# Refining a minibinder against a Vibrio CdiI immunity protein

The target is a CdiI immunity protein domain-containing protein from the Vibrio harveyi group.

Target sequence: MTLKHPYSEVDFNVTAAFCLGGFNIYDREESLGEYLDQFDPNDYEQLSILLDERLFESRMKNGYLPEHKKVIMNVLKEALIDEDYDFEAILQDDDDHYFCLPWDWIIENPRGFFEFVYLKMYEKWAELIVADGLTVTKPEEISSIANN

Starting binder sequence: QSRFFNFPGIGQLLEEFSSIKDVQKKLDEVLPAGVIVRIRPSPSGDPNRRLIEVLDQNKNLLASKEVTVREAQ

The predicted pose of the binder on its target:
């Protein structure tokens, strides 16, 4: 069984950068870019508001299954447990893949940013994933593994 | 193509917009997380038409729709 994007024949192959999609301003610089420039992504209270708006809530309804949420969390977990994973690299502009973050955004702690995102994903999705008979890694287990 | 009209958010797009910025604002409101959007010239060559493409992170096409944009006036 190959998991697909909603209403699509395309395989659901995603990376740890999936959560950045809602902040990608490529071809939306005048609308989304102007809007996002008002926020400080290093202020996790503000980031939480943006994640609710751009990653959670209605953004993951209609065809996105607990299995999709599990896959998204798992790819991010795999990056987080890899002490050598380069989170700065996935934040860089990549014109070949139509990706750029707001120009005023400087993420001071790349790994910490993605750790916070994982914590929020767990808060929002863990119960749904477990209710579907799937497993999900607790945030504490990631930090403990990385410290050992 | 019927698959493109069923993709989340595409059915909420108008057929006509006043400007590219209005297209961008609507896309910001309706598209799901984790997708990439390109706004391209229409293959028809009509300067008032744009092809909106929704892609995954590997540049696979998930959905597309042409819209009319009046900004060229």
């Amino acid at each position: 069984m190959t998991l697909k994007h909603p209403y699509s024949e395309v395989d659901f192959n995603v990376t740890a950068a999936f959560c950045l999609g809602g902040f990608n301003i490529y071809d939306r610089e005048e609308s989304l870019g102007e809007y996002l420039d008002q926020f400080d992504p290093n202020d996790y209270e503000q980031l939480s508001i943006l994640l609710d708006e751009r990653l959670f809530e209605s953004r993951m309804k209609n065809g996105y299954l607990p299995e999709h949420k599990k896959v998204i969390m798992n790819v991010l977990k795999e990056a987080l447990i890899d002490e050598d994973y380069d989170f700065e690299a996935i934040l860089q502009d990549d014109d070949d893949h139509y990706f750029c973050l707001p120009w005023d955004w400087i993420i001071e702690n790349p790994r910490g940013f993605f750790e916070f995102v994982y914590l929020k994903m767990y808060e929002k999705w863990a119960e749904l994933i477990v209710a579907d008979g799937l497993t999900v890694t607790k945030p504490e287990e990631i930090s403990s593994i990385a410290n050992n | 193509q019927s698959r493109f009209f069923n993709f989340p958010g595409i059915g909420q797009l108008l057929e006509e917009f006043s400007s590219i910025k209005d297209v961008q604002k609507k896309l910001d409101e309706v598209l799901p997380a984790g997708v990439i959007v390109r706004i391209r010239p229409s293959p028809s060559g009509d300067p008032n038409r744009r092809l909106i493409e929704v892609l995954d992170q590997n540049k696979n096409l998930l959905a597309s729709k042409e819209v009319t944009v009046r900004e060229a006036q």

Every structure here, and every gain, loss or lack of change in binding, is a computed estimate rather than a measurement.

## 1. Pro8Glu/Gln57Glu/Lys59Glu

In the starting binder, our first baseline, Pro8 rests against target Pro6 and Tyr7, and Gln57 hydrogen-bonds to target Thr15. Binder Lys59 forms a salt bridge with target Asp96 and lies against His97 and Tyr98.

The mutant is predicted to bind better and becomes the baseline. In an adjusted pose, Glu57 forms a salt bridge with target Arg59 and hydrogen-bonds to His5, Tyr7 and Tyr64. Glu59 gives up target Asp96 but hydrogen-bonds to His97, while Glu8 makes no lasting contact. The new polar pairings may explain the gain, though no replacement is tested alone.

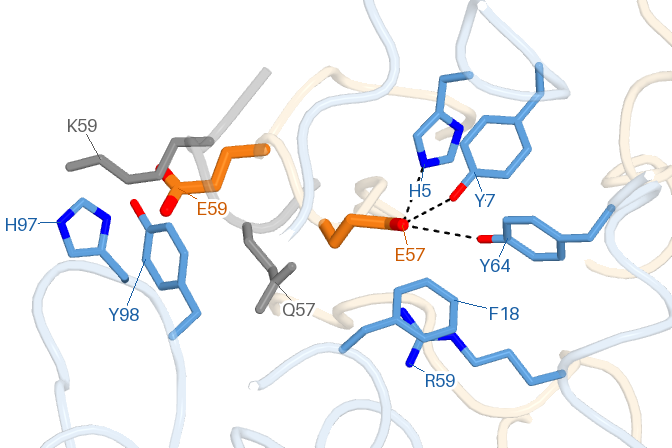
Gln57Glu and Lys59Glu with target His5, Tyr7, Arg59, Tyr64, His97 and Tyr98, showing old side chains in gray, new ones in orange and target residues in blue. Only one of the repeated predictions is pictured each time, with dashes for its possible hydrogen bonds; the text counts only contacts that most of the models share.

## 2. Phe4Trp/Pro32Asn/Arg38Trp

Binder loop residues Phe4 and Pro32 touch target Pro6/Tyr7 and Asn62, respectively. Arg38, on the binder's first strand, lies against target Tyr98 and hydrogen-bonds to it.

Predicted binding is much worse. The binder repositions, Trp4 loses its hold, and Asn32 hydrogen-bonds to the backbone of target Arg59. Trp38 still meets target Tyr98 but without the hydrogen bond, suggesting that ring contact may not substitute for arginine's polar tip.

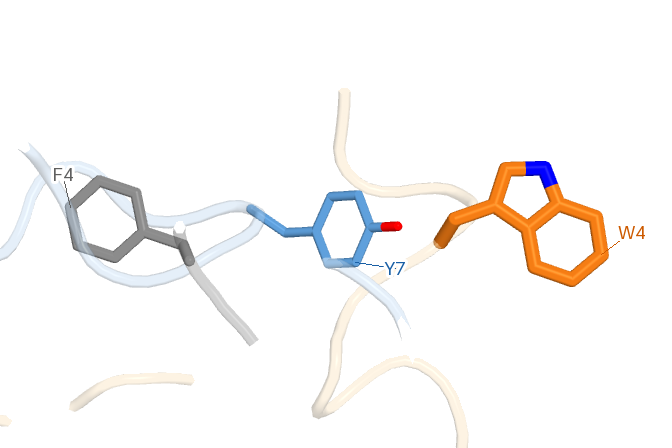
Phe4Trp near target Tyr7, with the old binder overlaid on the new pose.

## 3. Phe4Leu/Val37Phe

Binder Phe4 sits against target Pro6 and Tyr7, and Val37, on the first strand, against target Arg28.

This pair is also predicted to bind far worse. Leu4 disengages, and Phe37 only grazes target Tyr26, Asp27 and Arg28. The larger ring adds no useful packing, perhaps because it fits poorly beside this polar loop.

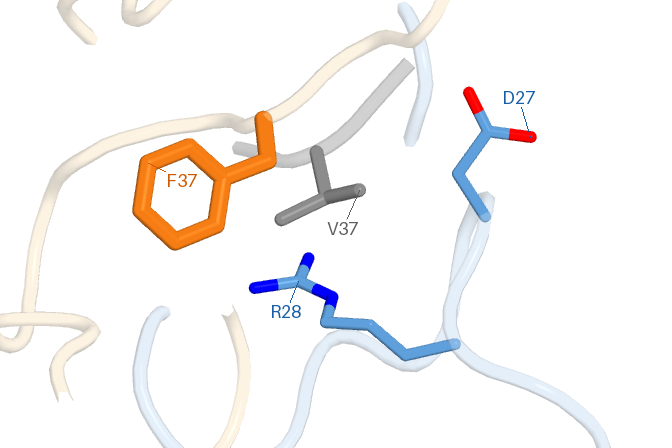
Val37Phe beside target Asp27 and Arg28.

## 4. Lys25Phe/Asp28Asn

Both positions lie in the binder's second helix. Lys25 merely brushes target Ser31, whereas Asp28 forms a salt bridge with target Arg28 and hydrogen-bonds to Ser31 and the Leu32 backbone.

The mutant is predicted to bind much worse, and no reliable complex emerges. Asparagine keeps aspartate's size but lacks its charge, so losing the salt bridge is a plausible cause. Phe25 could also contribute.

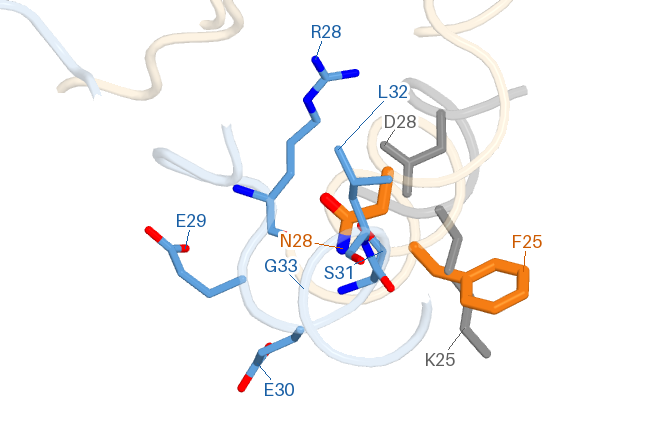
Asp28Asn and Lys25Phe overlaid on the baseline pose, near target Arg28, Ser31 and Leu32.

## 5. Val37Arg/Leu62Ile

Binder Val37 contacts target Arg28, and Leu62, on the third strand, contacts target Tyr7.

Binding is predicted to be far worse, with the binder's placement uncertain. Arg37 would bring a positive charge close to target Arg28, which may be unfavorable, but its effect cannot be separated from that of Ile62.

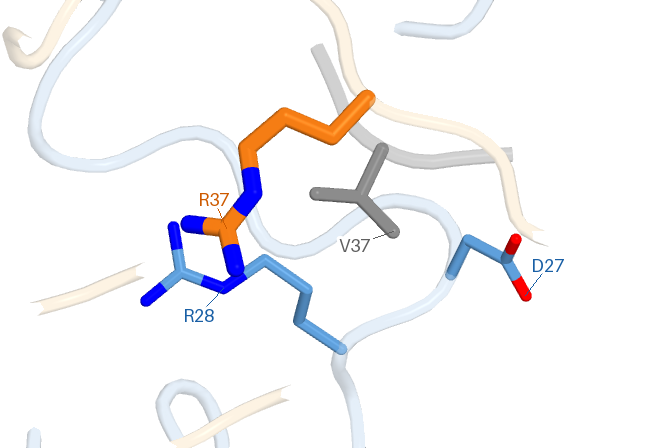
Val37Arg next to target Asp27 and Arg28.

## 6. Phe5Arg/Lys21Ala

Binder Phe5, in a loop, has no consistent partner. Lys21, in the second helix, lies along target Glu30 and forms a salt bridge with Glu34.

The prediction is for worse binding. Arg5 reaches target Tyr7, but Ala21 scarcely meets Glu30 and cannot pair with Glu34. This acidic patch probably favors a long, positive side chain.

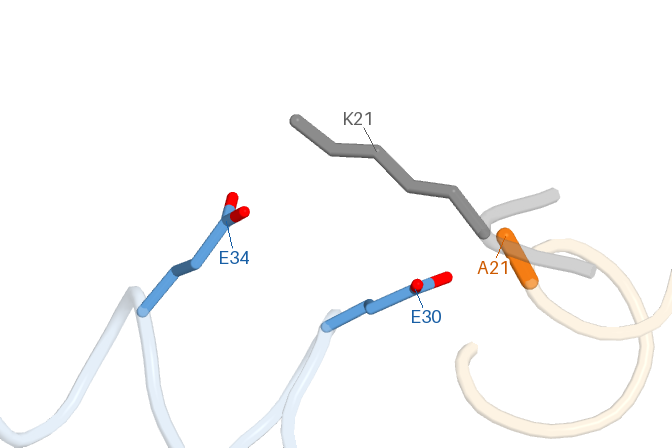
Lys21Ala facing target Glu30 and Glu34.

## 7. Arg3Phe/Ile36Ala/Glu57Arg

Among these binder loop residues, Arg3 skims target Pro6 and Ile36 leans on target Tyr98. Glu57 pairs with target Arg59 and hydrogen-bonds to His5, Tyr7 and Tyr64.

The mutant is predicted to bind far worse and cannot be placed reliably. Alanine offers target Tyr98 less surface, and arginine reverses the charge facing target Arg59. Either could matter.

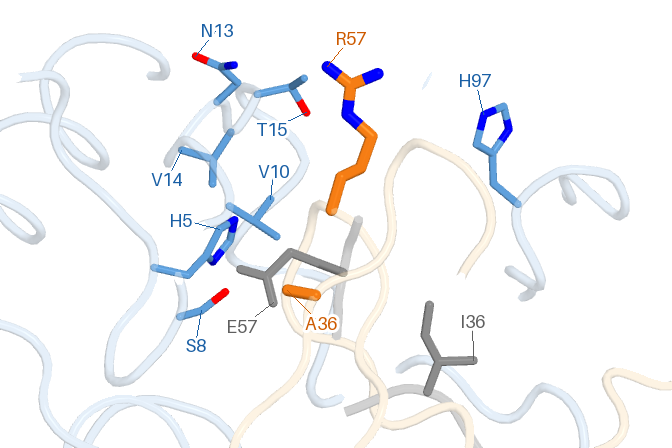
Glu57Arg and Ile36Ala, with target residues including His5, Val10, Thr15 and His97.

## 8. Arg3Glu/Lys21Ala

Binder Arg3 has only a glancing contact with target Pro6, while Lys21 engages target Glu30 and Glu34.

Much worse binding is predicted. Glu3 finds no partner and Ala21 again lacks the salt bridge. As the binder moves, its Gln24 and Asp28 lose hydrogen bonds to target Ser31. The drop exceeds that of mutant 6, so the accompanying replacement seems to matter too, although the contacts do not show why.

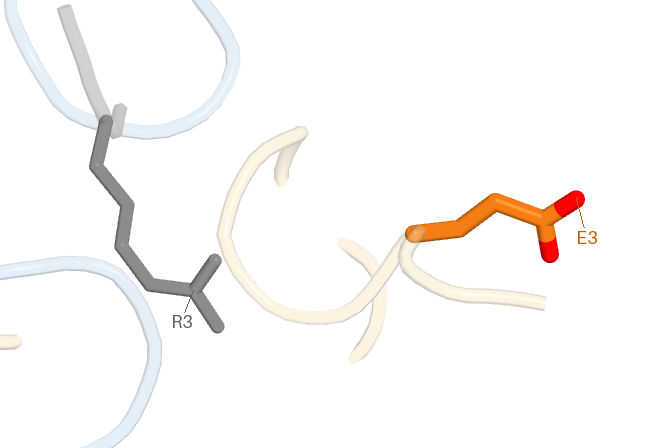
Arg3Glu with the old binder overlaid on the new pose and no target residue near enough to draw.

## 9. Leu31Met/Leu62Ala

Binder Leu31, in the loop after the second helix, makes no persistent target contact. Binder Leu62 rests on target Tyr7.

This mutant is predicted to bind better, and both replacements join the baseline. Met31 lightly touches target Arg28, and Ala62 leaves Tyr7. Binder Val37 loses its packing against target Arg28, and Glu57 loses its His5 hydrogen bond and Arg59 salt bridge. The contacts do not explain the gain, but they suggest that those Glu57 bonds are dispensable.

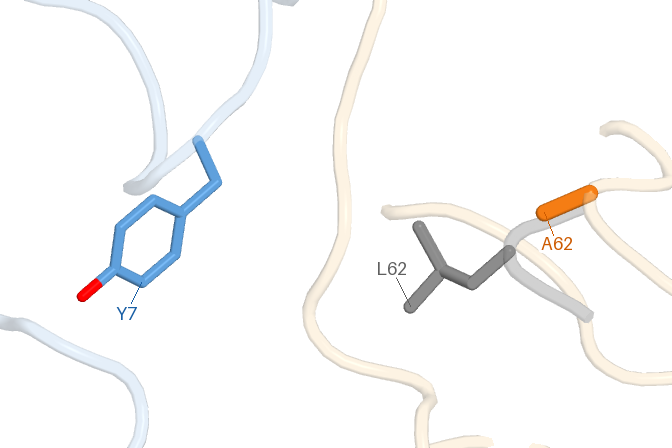
Leu62Ala near target Tyr7.

## 10. Met31Val/Leu55Thr/Glu57Arg

Binder Met31 grazes target Arg28, Leu55 on the second strand lies against target Tyr98, and Glu57 now rests on target His5.

The mutant is predicted to bind much worse and adopts another pose. Val31 and Thr55 make no lasting contacts, while Arg57 reaches target Thr15 and the Asn13 backbone. Losing leucine's nonpolar contact with target Tyr98 may contribute, and this is also the second setback involving Arg57.

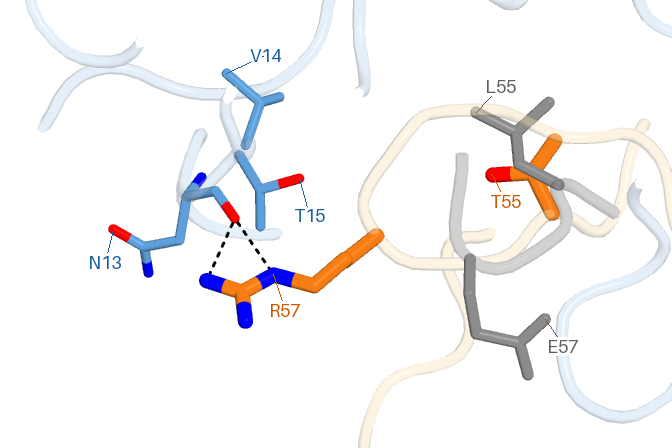
Glu57Arg and Leu55Thr with target Asn13, Val14 and Thr15, the old binder overlaid on the new pose.

## 11. Leu27Ala/Asp28Lys/Asp56Ser

Binder Leu27 lies against target Arg28, with which binder Asp28 forms a salt bridge alongside its bonds to target Ser31 and Leu32. Binder loop residue Asp56 just reaches target Val10.

Predicted binding is worse, and the binder docks differently. Ser56 meets target His97, but Ala27 and Lys28 are disengaged. Trimming the leucine and reversing the charge probably removes the helix's grip on target Arg28.

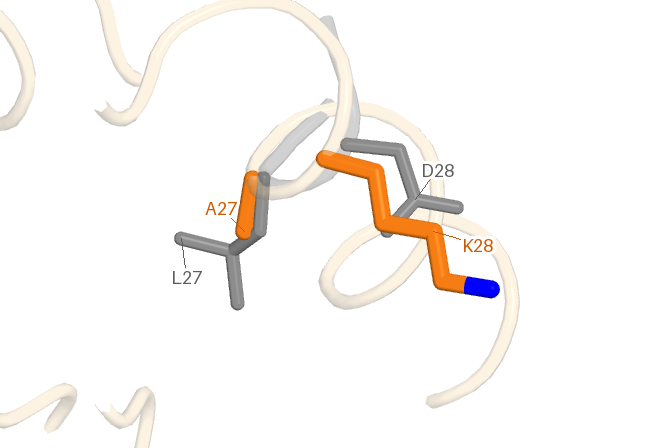
Asp28Lys and Leu27Ala, with the old binder overlaid on the new pose and no target residue within drawing range.

## 12. Gln24Asn/Leu27Val/Gly34Pro

Binder Gln24, in the second helix, hydrogen-bonds to the backbone of target Asp27, Glu29, Glu30 and Ser31. Binder Leu27 contacts target Arg28, and loop residue Gly34 sits lightly by target Gly21, Gly22 and Arg59.

The mutant is predicted to bind far worse, without a dependable pose. Asparagine may be too short for glutamine's bonds, valine has less reach than leucine, and proline could strain the loop.

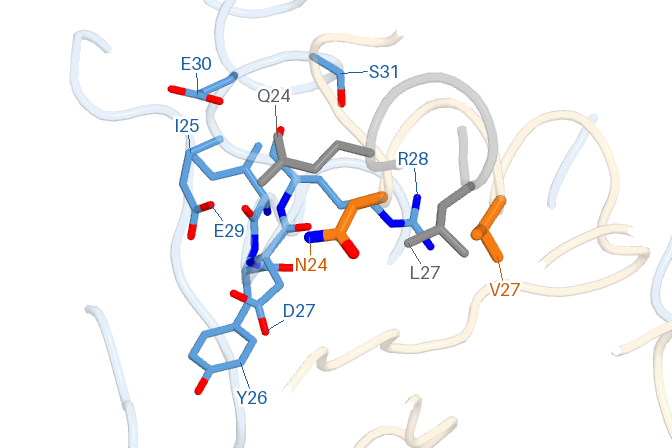
Gln24Asn and Leu27Val overlaid on the baseline pose, along target Ile25 to Ser31.

## 13. Ile39Leu/Leu55His/Asn58Tyr

Binder Ile39, on the first strand, touches target Asp27 and hydrogen-bonds to it through its own backbone. Binder Leu55 contacts target Tyr98, and loop residue Asn58 contacts target Val10.

Again the prediction is much worse binding, with no trustworthy complex. Like threonine earlier, histidine puts a polar group at position 55, which may suit target Tyr98 poorly. The other replacements remain possible causes.

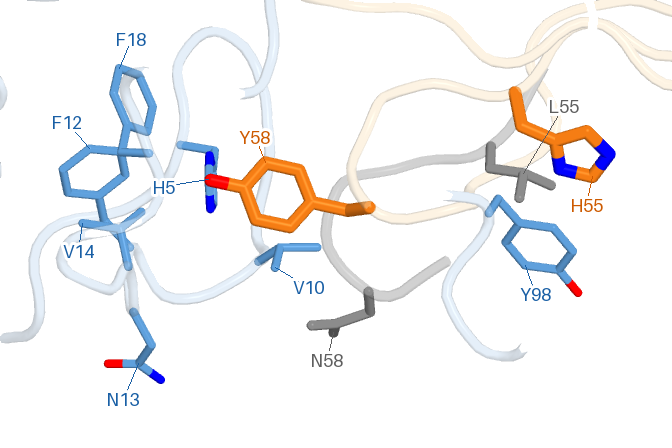
Asn58Tyr and Leu55His overlaid on the baseline pose, near target His5, Val10, Phe18 and Tyr98.

## 14. Leu27Lys/Asp28Phe

Binder Leu27 and Asp28 both engage target Arg28, through packing and a salt bridge respectively.

The pair is predicted to bind far worse, leaving the pose unresolved. Lysine may repel the arginine, and phenylalanine can make neither the salt bridge nor aspartate's side-chain hydrogen bonds.

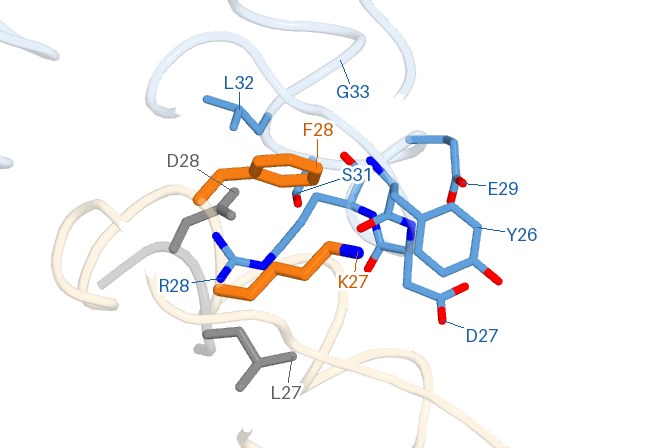
Asp28Phe and Leu27Lys overlaid on the baseline pose, beside target Arg28, Ser31 and Leu32.

## 15. Phe5Tyr/Lys21Glu/Glu57Asp

Binder Phe5 brushes target Tyr7, Lys21 pairs with target Glu34 beside Glu30, and Glu57 touches target His5.

Binding is predicted to be much worse. In a displaced pose, Tyr5 hydrogen-bonds to target Arg54, but Glu21 and Asp57 lose contact, and binder Gln24 gives up bonds to target Glu29 and Ser31. Repulsion between Glu21 and the acidic patch is a likely contributor.

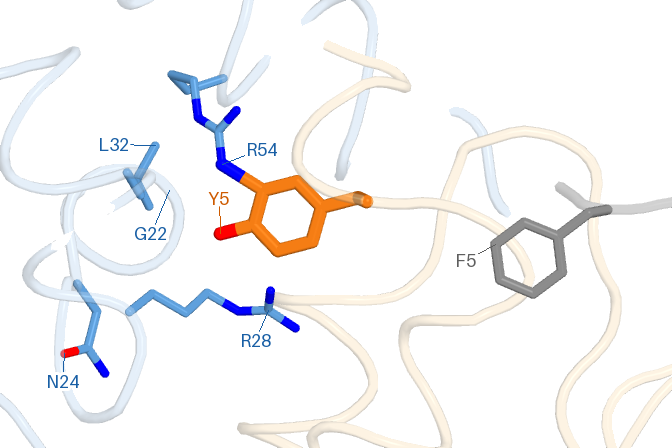
Phe5Tyr with target residues including Arg28, Leu32 and Arg54, the old binder overlaid on the new pose.

## 16. Gln24Asn/Glu57Asp/Glu59Asp

Binder Gln24 bonds along the target's Asp27–Ser31 loop, and Glu57 rests on target His5. Binder Glu59 hydrogen-bonds to target His97 and lies against Tyr98.

The mutant is predicted to bind far worse, and its placement is unreliable. Each replacement keeps the functional group but shortens the side chain by one carbon, suggesting that reach matters at one or more of these positions.

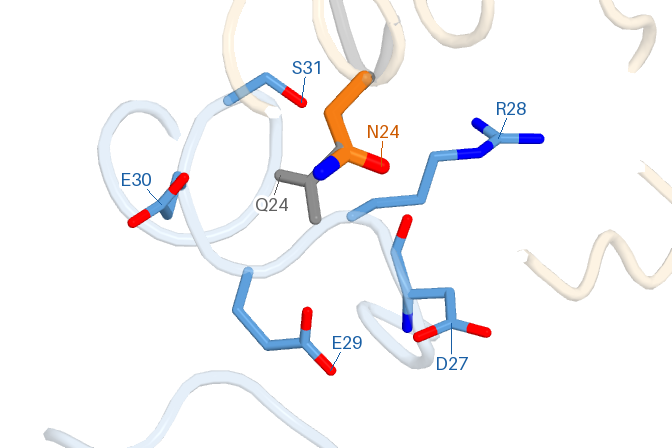
Gln24Asn overlaid on the baseline pose, beside target Asp27 to Ser31.

## 17. Arg3Gln/Val37Glu

Both binder residues make only faint contacts, Arg3 with target Tyr7 and Ser8, and Val37 with target Tyr26, Asp27 and Arg28.

Predicted binding is much worse. The binder moves, neither new residue holds a contact, and binder Pro32 leaves target Asn62. Glu37 gains no salt bridge with target Arg28. Since phenylalanine and arginine also accompany losses here, valine may help by supporting the strand.

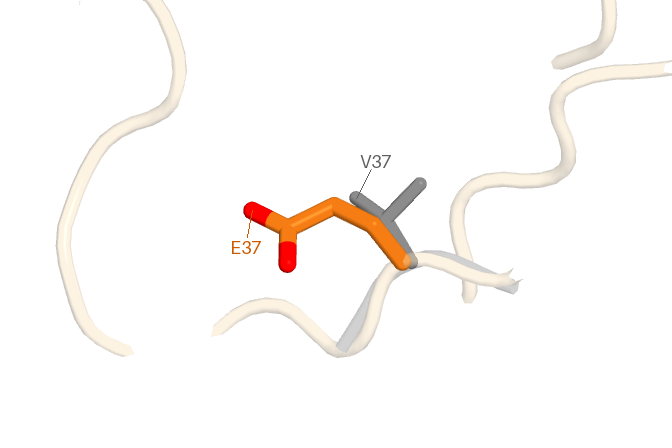
Val37Glu, with the old binder overlaid on the new pose and no target residue close enough to show.

## 18. Phe5Arg/Ala33Pro/Pro43Glu

In the binder's loops, Phe5 skims target Tyr7 and Pro43 has no regular partner. Ala33 nestles against target Arg54, Ser58 and Arg59, its backbone hydrogen-bonding to Ser58.

This mutant is predicted to bind far worse and yields no convincing complex. Proline lacks a backbone NH and restricts the loop's shape, so it may disturb that close fit, though its effect is not isolated.

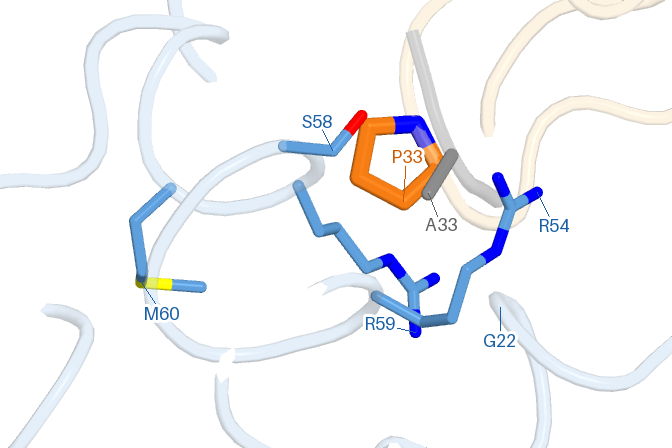
Ala33Pro overlaid on the baseline pose, near target Arg54, Ser58 and Arg59.

## What the predictions favor

The best design is mutant 9, which carries Pro8Glu/Leu31Met/Gln57Glu/Lys59Glu/Leu62Ala. It is predicted to bind much better than the starting binder, with a confidently modelled interface.

Final binder sequence: QSRFFNFEGIGQLLEEFSSIKDVQKKLDEVMPAGVIVRIRPSPSGDPNRRLIEVLDENENLAASKEVTVREAQ

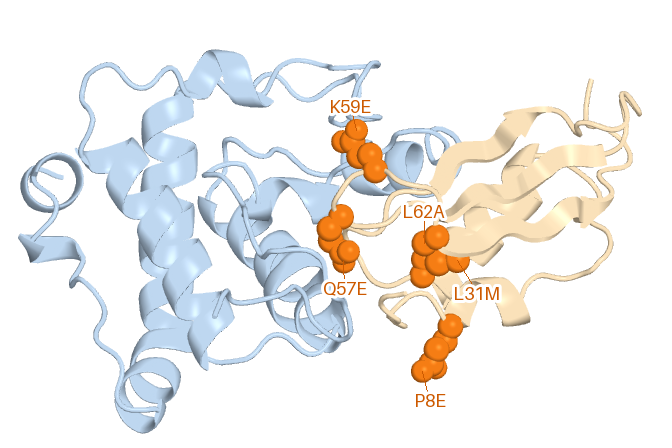
The final complex, with the target in pale blue, the binder in pale orange and side chains that differ from the start as orange spheres.

Because every mutant combines replacements, preferences at single positions are inferences. The predictions favor a second helix that matches the target's Asp27–Glu34 stretch. It needs positive Lys21 for target Glu34, Gln24 long enough to reach the loop backbone, and nonpolar Leu27 with negative Asp28 for target Arg28. The backbones of binder Val35 and Ile39 add hydrogen bonds to the same loop.

Around target Tyr98, the favored binder has nonpolar Ile36 and Leu55, hydrogen-bonding Arg38, and Glu59, which also bonds to target His97. Binder Pro32 and small Ala33 fit against the target helix spanning Arg54 to Asn62, while Glu57 and Asn58 cover target His5 and Val10.

The predictions argue against removing or reversing the charges at binder positions 21 and 28, shortening the polar side chains at 24, 57 and 59, and placing arginine at 57. They also disfavor polar residues at 55, bulky or charged ones at 37, and proline at 33 or 34.